# Antibody Fv variants against an RNA-binding S4 domain-containing protein

The target is an RNA-binding S4 domain-containing protein from Acetobacteraceae.

Target sequence: MSDYQRLDQWLYYARVAKTRSLCAAIVSKGRIRINRQVTDKPHAKLRVGDVLTLPLRPQEPIRVWRIAELGCRRGPAAEASQLYEIIQEE

Starting Fv, numbered sequentially along each chain: VH: EVQLVQSGAEVKKPGESLKISCKGSGYTFTSYLIGWVRQMPGKGLEWMGLINPDESIRRYSPSFQGQVTISADKSITTAYLQWSSLKASDTAMYYCAREPRGDGDWIYDLWGQGTLVTVSS VL: DIVMTQTPLSSPVTLGQPASISCRSSQSVLSSDGKNYLSWLQQRPGQPPRLLIYEASNRASGVPDRFSGSGAGTDFTLKISRVEAEDVGVYYCMQSLQLPETFGGGTKVEIK

Predicted complex (target, then binder):
């Protein structure tokens, strides 16, 4: 039973970018934090309950997501949104 | 000869464990998800959950979460549905079906023949 | 969860005449990509389900032209233009927009 998924794979299933390569590139540029720690490793292990901080665009507000599910596939947008919960700033 | 072949009918008593199988052949097994569907006698179809056999990542319907275990062994192109303790209410026909894994049509285009599970005292 | 509601529950039909089956979803199954993630399945007596229609209106391989699907959003229809004896069975709609994937309750087509 797998407890984790590669960060780049999860981002792809969550539809953060159109291809896994683009997701990997986002990670490699240091744009992602897992549990407040910056990572530049596309293969970083992601688990349910982890908190992602991701700025998709430099001018956009930072998004903070809690991982709700690991991805099985790249499904329709409604399915992809089930993989995370948007955390409100508190 | 693209097919899903399920294990044979089972007659069990309440409290017993059971693992039924769904073997895919004639296609690239890891290119598809395997879903499980229950059909109680005289009733309609119920989606139980699915597995990505390449990554062993699964999703369950809320109604079946904690009630069954879905698993797969990609080395023998086989998916499984498993109960640790059967109930009489588990009496049903169980189907497996495949669904494309990639970005595209998410449809069950191939179904197994079904496995009848009978649970009675 | 997206609830799928089919009507009628039973559709007795004279051989050679049309049949029409309705499926309604509790929320839109239209995705931002412009596709309706709605399928129709046929289950003949004693057989497993078989895919007939996907994306609301596309016939699966090997499905006769007498089967057609239409609709969008929340309201969908499966039509059989001229029912044949082999069309007897139960028909299900299914949504695949999101998990859990869900089925309608089924519509039995039978020859009267």
């Amino acid at each position: 039973m797998s407890d984790y998924q590669r960060l780049d794979q999860w981002l792809y299933y969550a539809r953060v970018a159109k291809t896994r390569s683009l997701c990997a590139a986002i990670v490699s540029k240091g744009r992602i934090r897992i549990n407040r720690q910056v990572t530049d490793k596309p293969h970083a292990k992601l688990r349910v309950g982890d908190v992602l901080t991701l700025p998709l665009r430099p001018q956009e507000p930072i998004r903070v997501w809690r991982i709700a599910e690991l991805g099985c596939r790249r499904g329709p947008a409604a399915e992809a949104s089930q993989l995370y919960e948007i955390i409100q700033e508190e | 000869e693209v097919q899903l072949v399920q294990s044979g009918a089972e007659v069990k008593k309440p409290g017993e464990s059971l693992k039924i199988s769904c073997k895919g052949s004639g296609y690239t097994f890891t290119s598809y998800l395997i879903g499980w569907v229950r059909q109680m006698p005289g009733k309609g179809l119920e989606w139980m959950g699915l597995i990505n056999p390449d990554e062993s990542i699964r999703r369950y319907s809320p109604s079946f979460q904690g009630q069954v275990t879905i698993s797969a062994d990609k080395s023998i192109t086989t998916a499984y549905l498993q109960w640790s303790s059967l109930k009489a209410s588990d009496t049903a026909m169980y189907y497996c079906a495949r669904e494309p894994r990639g970005d595209g049509d998410w449809i069950y285009d191939l179904w197994g023949q079904g496995t009848l599970v009978t649970v009675s005292s | 969860d997206i609830v799928m509601t089919q009507t009628p529950l039973s559709s007795p039909v004279t051989l050679g005449q049309p049949a029409s089956i309705s499926c309604r979803s509790s929320q839109s199954v239209l995705s931002s990509d412009g596709k309706n993630y709605l399928s129709w399945l046929q289950q003949r007596p004693g057989q497993p389900p078989r895919l007939l229609i996907y994306e609301a209106s596309n016939r699966a391989s090997g499905v006769p032209d007498r089967f057609s699907g239409s609709g969008a959003g929340t309201d969908f229809t499966l039509k059989i233009s001229r029912v044949e004896a082999e069309d007897v069975g139960v028909y299900y709609c299914m949504q695949s927009l999101q998990l859990p994937e869900t089925f309608g309750g089924g519509t039995k087509v039978e020859i009267k």

All structures and binding effects described here are computed, not measured.

## CDR-H2 and the surrounding loops

Heavy-chain N52->Y and R59->Y, when placed in the starting design, shift predicted binding very unfavorably. In CDR-H2, N52 hydrogen-bonds to the backbone of target C72, while R59 forms a salt bridge with target E69 and a hydrogen bond with target Q82. Tyrosine is much bulkier than asparagine and lacks arginine's charge, so either replacement could be costly, but the mutant cannot be placed reliably on the target.

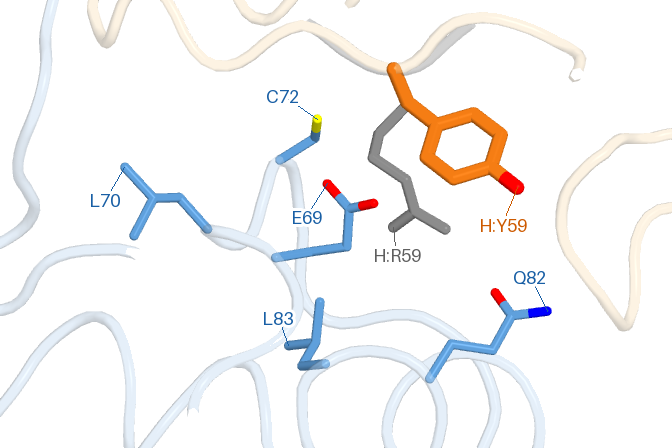
Heavy-chain R59->Y laid onto the earlier pose near target E69, C72 and Q82, with the old side chain gray, the new one orange and target residues blue. Each close-up shows one of several predicted models, with close polar atoms joined by dashes; some don't hold up in repeat predictions, and the text doesn't count them.

Predicted binding, given light-chain S32->Y and L99->R, drops sharply. S32 in CDR-L1 only grazes target A77, whereas L99 in CDR-L3 rests against target E79 and hydrogen-bonds through its backbone to target Q82. Arginine might seem suited to the nearby glutamate, but the mutant has no dependable pose in which to check that pairing.

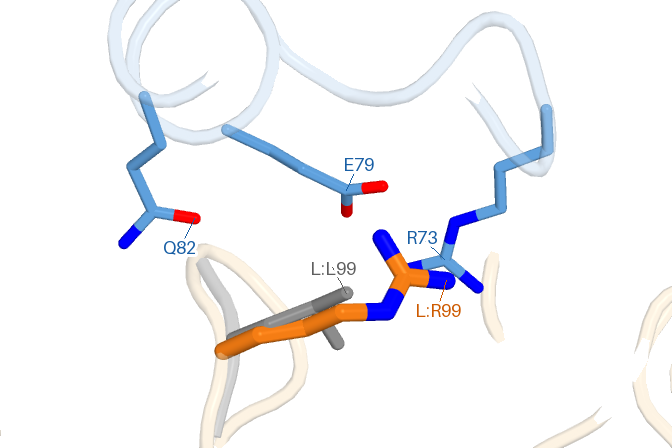
Light-chain L99->R laid onto the earlier pose, with target R73, E79 and Q82.

When heavy-chain L33->Y and R59->Y are introduced, the modelled complex is far weaker. L33 in CDR-H1 lies against target R73, where a larger ring might cause crowding, and the charge facing target E69 is again removed. The mutant's geometry is uncertain, so both explanations are inferences.

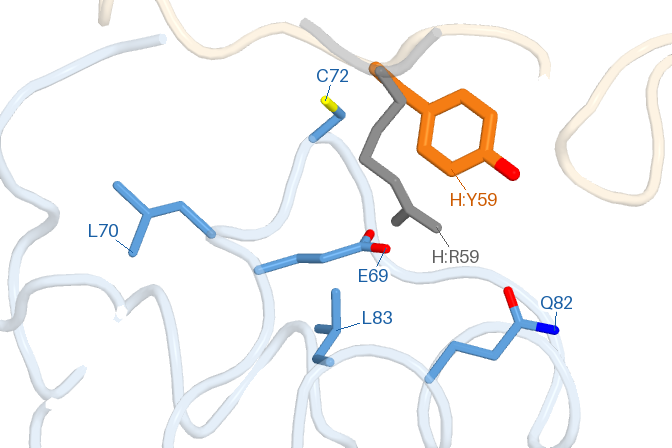
Heavy-chain R59->Y, with target E69, C72 and Q82.

The next change is heavy-chain R59->D alone, and the predicted hold on the target is much looser. No trustworthy pose emerges, but aspartate is short and negative, so it probably forfeits the packing on target C72 and replaces attraction to target E69 with repulsion.

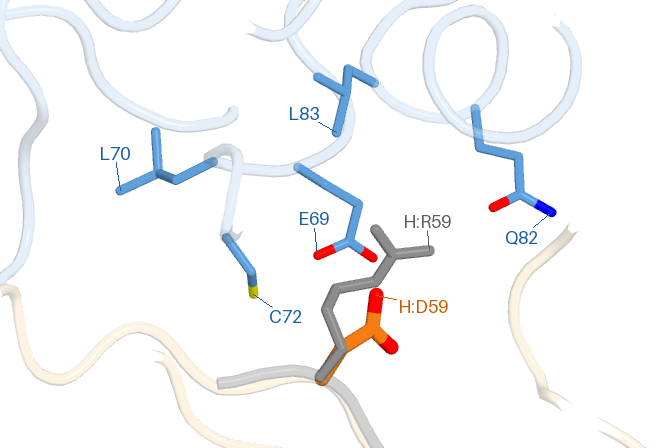
Heavy-chain R59->D laid onto the earlier pose, with target E69, C72 and Q82.

The mutant with heavy-chain E55->A and R59->N is predicted to bind far worse. Alanine cannot make the hydrogen bonds that E55 offers target Q5 and Y13, and asparagine cannot form a salt bridge with target E69. The pose is unresolved, and the two effects cannot be separated.

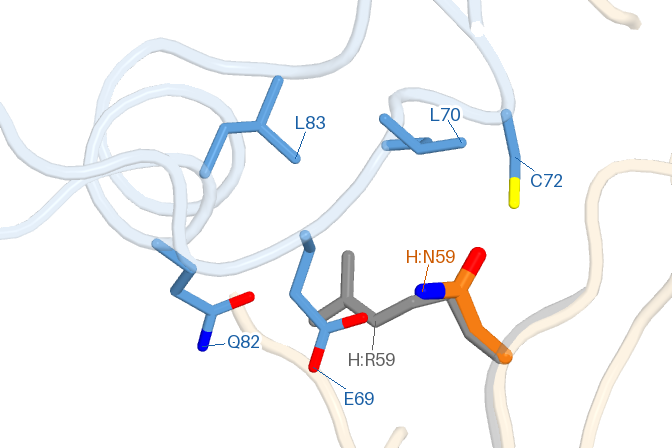
Heavy-chain R59->N laid onto the earlier pose, with target E69, C72 and Q82.

## CDR-H3 and CDR-H2 around target Y13, C72 and R73

There is reason to expect that heavy-chain R101->K makes binding neither appreciably stronger nor weaker. This CDR-H3 arginine only brushes target Y13, R73 and R74, and lysine keeps the charge and a marginal contact with target R73. The starting design remains the best design so far.

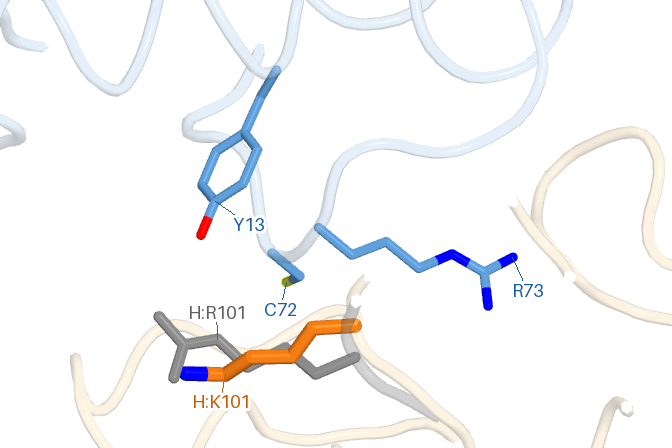
Heavy-chain R101->K, with target Y13, C72 and R73.

Heavy-chain L50->I and E55->F, when placed in the best design so far, shift predicted binding unfavorably. Isoleucine reshapes a side chain that sits against target C72, and phenylalanine removes the hydrogen-bond partner of target Q5 and Y13. Either may matter, but the model is too uncertain to show the new contacts.

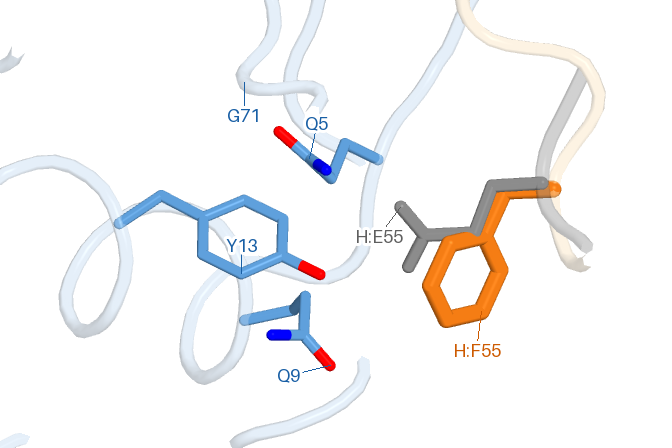
Heavy-chain E55->F, with target Q5, Q9 and Y13.

Computed binding, given heavy-chain D105->S and W106->V, rises. W106 lies along target R73 through P76 and hydrogen-bonds to the backbone of target R74, while D105 has no persistent contact. Neither new residue touches the target consistently, and the salt bridge from heavy-chain D103 to target R15 is lost, so the contacts do not explain the gain. Both replacements are carried forward.

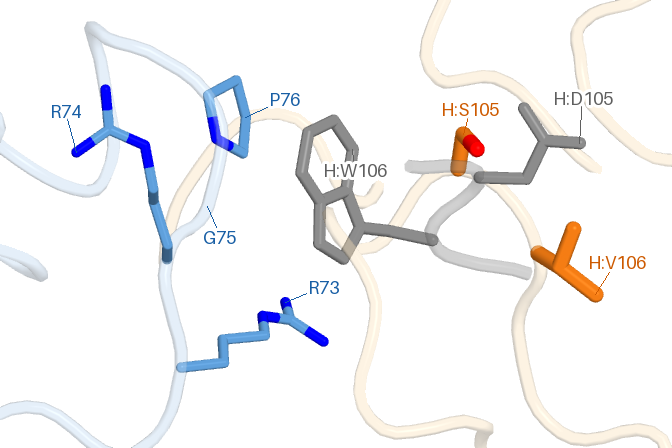
Heavy-chain W106->V and D105->S, with target R73, R74, G75 and P76.

When heavy-chain E55->T and G104->Q are introduced into this new best design, the predicted complex is far weaker. E55 now hydrogen-bonds only to target Y13, and G104 skims target R73. Threonine may be too short to keep the bond, and glutamine may crowd or restrict CDR-H3, though no reliable pose supports either idea.

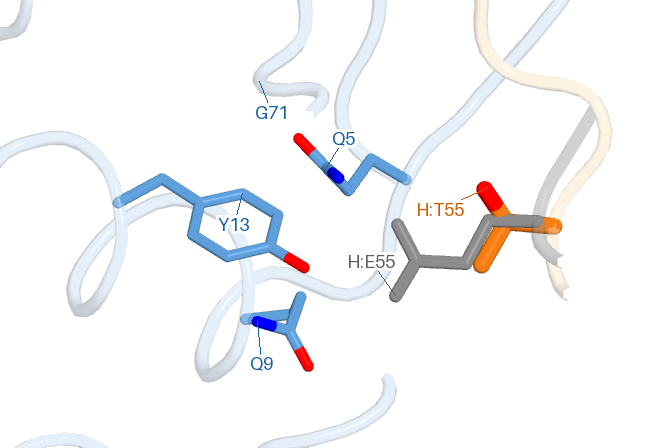
Heavy-chain E55->T, with target Q5, Q9 and Y13.

The change is next confined to heavy-chain E55->M, and the computed hold on the target is looser. Methionine settles against target Q9 and Y13 but gives up the hydrogen bond to the latter. Nonpolar contact appears to be a poor substitute for a carboxylate at this polar patch.

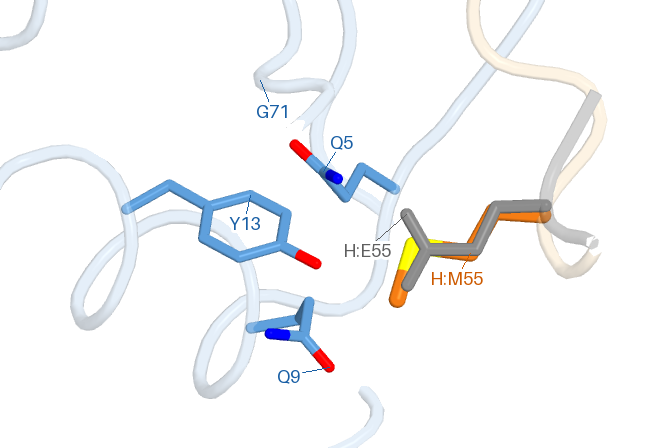
Heavy-chain E55->M, with target Q5, Q9 and Y13.

The heavy-chain E99->V mutant is predicted to bind better. E99 in CDR-H3 forms a salt bridge with target R73, which valine scarcely reaches. Elsewhere, heavy-chain L33 gains contact with target C72, and heavy-chain D103 packs against target R74 and recovers its salt bridge with target R15, although light-chain L97 loses contact with target P76.

One inference is that target R73, also paired with light-chain E101, can spare this acid, and that a smaller neutral residue lets the nearby loops fit better. The replacement is carried forward.

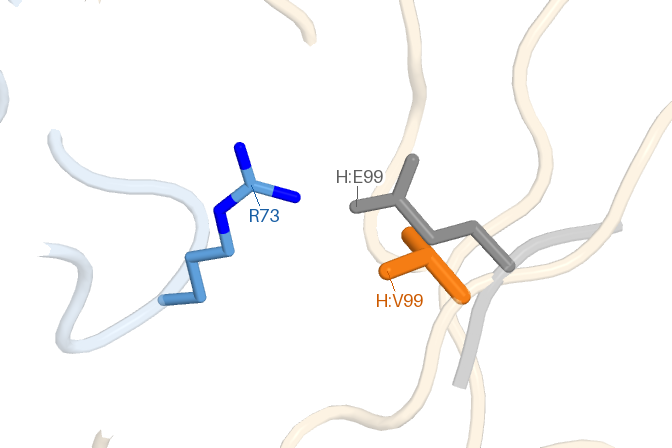
Heavy-chain E99->V, with target R73.

There is reason to expect that heavy-chain N52->L makes binding much weaker. Leucine still touches target C72 but cannot hydrogen-bond to its backbone. Heavy-chain L50 also loses contact with target C72, and heavy-chain E55 loses both its bond to and its packing against target Y13. The asparagine amide therefore seems to position CDR-H2 as a whole.

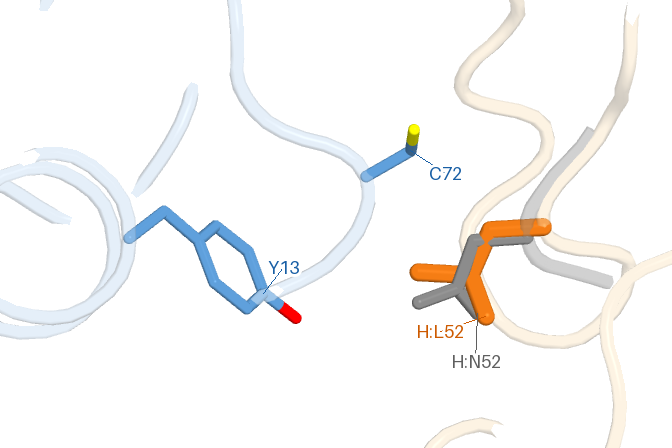
Heavy-chain N52->L, with target Y13 and C72.

Heavy-chain R59->Y, when placed alone in the best design so far, shifts predicted binding unfavorably. Arginine lies against target E69 and C72 and pairs with the glutamate's charge, whereas tyrosine hardly meets either residue. This suggests that the same replacement contributes to the losses in the earlier double mutants that contain it.

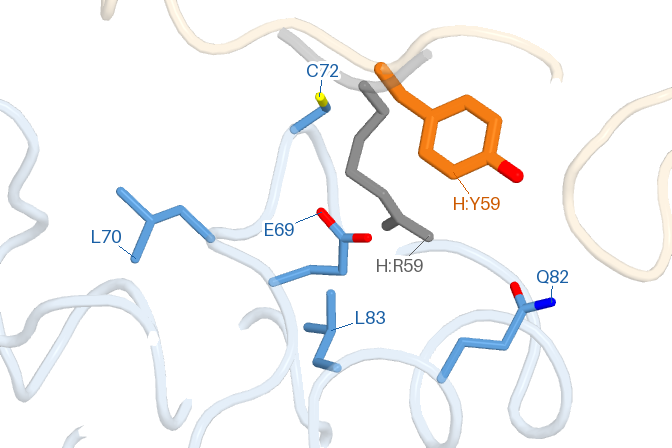
Heavy-chain R59->Y, with target E69, C72 and Q82.

## The light-chain loops around target P76 to Q82

Predicted binding, given light-chain S31->N and Q98->L, drops. Where S31 only grazes target P76 and A77, asparagine packs against the proline and hydrogen-bonds to the alanine's backbone. Leucine keeps the contact of Q98 with target A78 and adds target Q82, and light-chain L97 regains target P76. These added contacts do not account for the decline, and neither replacement is kept.

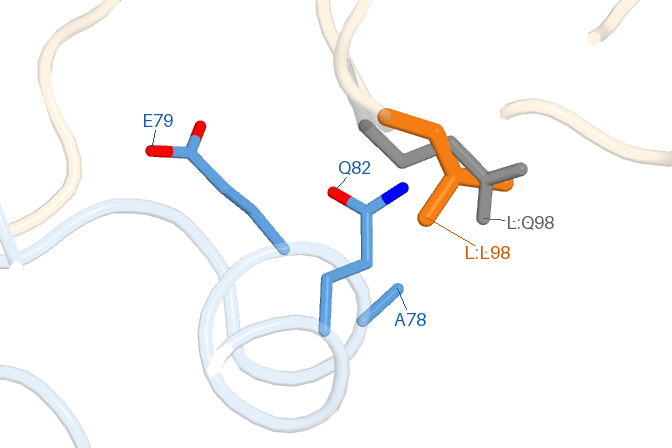
Light-chain Q98->L, with target A78, E79 and Q82.

## The heavy-chain periphery

When heavy-chain R58->A and Y108->Q are introduced, the modelled complex is tighter. R58 in CDR-H2 makes a glancing contact with target C72 that alanine lacks, and position 108 in CDR-H3 has no stable contact before or after. Heavy-chain L50 gains target R73, while heavy-chain I57 trades target C72 for target Q5. The benefit is probably indirect and cannot be assigned to either replacement alone. Both are kept.

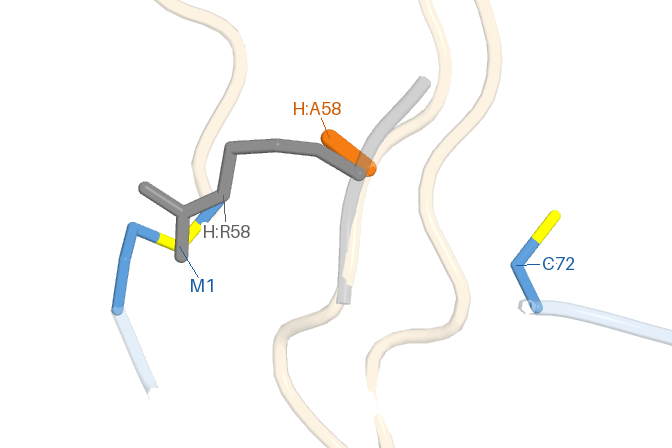
Heavy-chain R58->A, with target M1 and C72.

## The whole interface

The best design overall carries heavy-chain R58->A, E99->V, D105->S, W106->V and Y108->Q. It is predicted to bind far better than the starting design, and its interface is modelled with confidence.

Final sequence: VH: EVQLVQSGAEVKKPGESLKISCKGSGYTFTSYLIGWVRQMPGKGLEWMGLINPDESIARYSPSFQGQVTISADKSITTAYLQWSSLKASDTAMYYCARVPRGDGSVIQDLWGQGTLVTVSS VL: DIVMTQTPLSSPVTLGQPASISCRSSQSVLSSDGKNYLSWLQQRPGQPPRLLIYEASNRASGVPDRFSGSGAGTDFTLKISRVEAEDVGVYYCMQSLQLPETFGGGTKVEIK

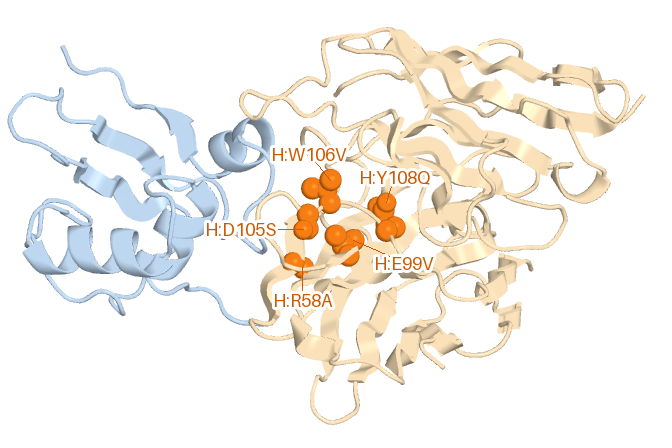
The final complex, with the target pale blue, the binder pale orange and side chains that differ from the start as orange spheres.

The predictions favor a binder that follows the target from E69 to Q82 while also reaching target Y13 and R15. The clearest preferences lie in heavy-chain CDR-H2: an amide at N52 for the backbone of target C72, a carboxylate at E55 for target Y13, and a long cation at R59 for target E69. Aliphatic heavy-chain L33 and L50 cover target C72 and R73, and heavy-chain I57 meets target Q5 and L70.

In the final model, acidic heavy-chain D103 pairs with target R15 and R74, and light-chain E101 with target R73, although neither acid is varied here. Heavy-chain G104 bonds backbone to backbone with target R74, and compact heavy-chain V106 now rests against target R73 and P76. Light-chain Y37 covers target P76, while light-chain L97, Q98 and L99 hold the target helix at A78, E79 and Q82 through packing and backbone hydrogen bonds.

The predictions disfavor exchanging the polar groups at heavy-chain 52 and 55 for hydrophobic ones, or removing the positive charge at heavy-chain 59. They favor valine over glutamate at heavy-chain 99 and, as pairs, smaller neutral residues at heavy-chain 105 and 106 and at 58 and 108. Added contacts alone do not ensure stronger predicted binding.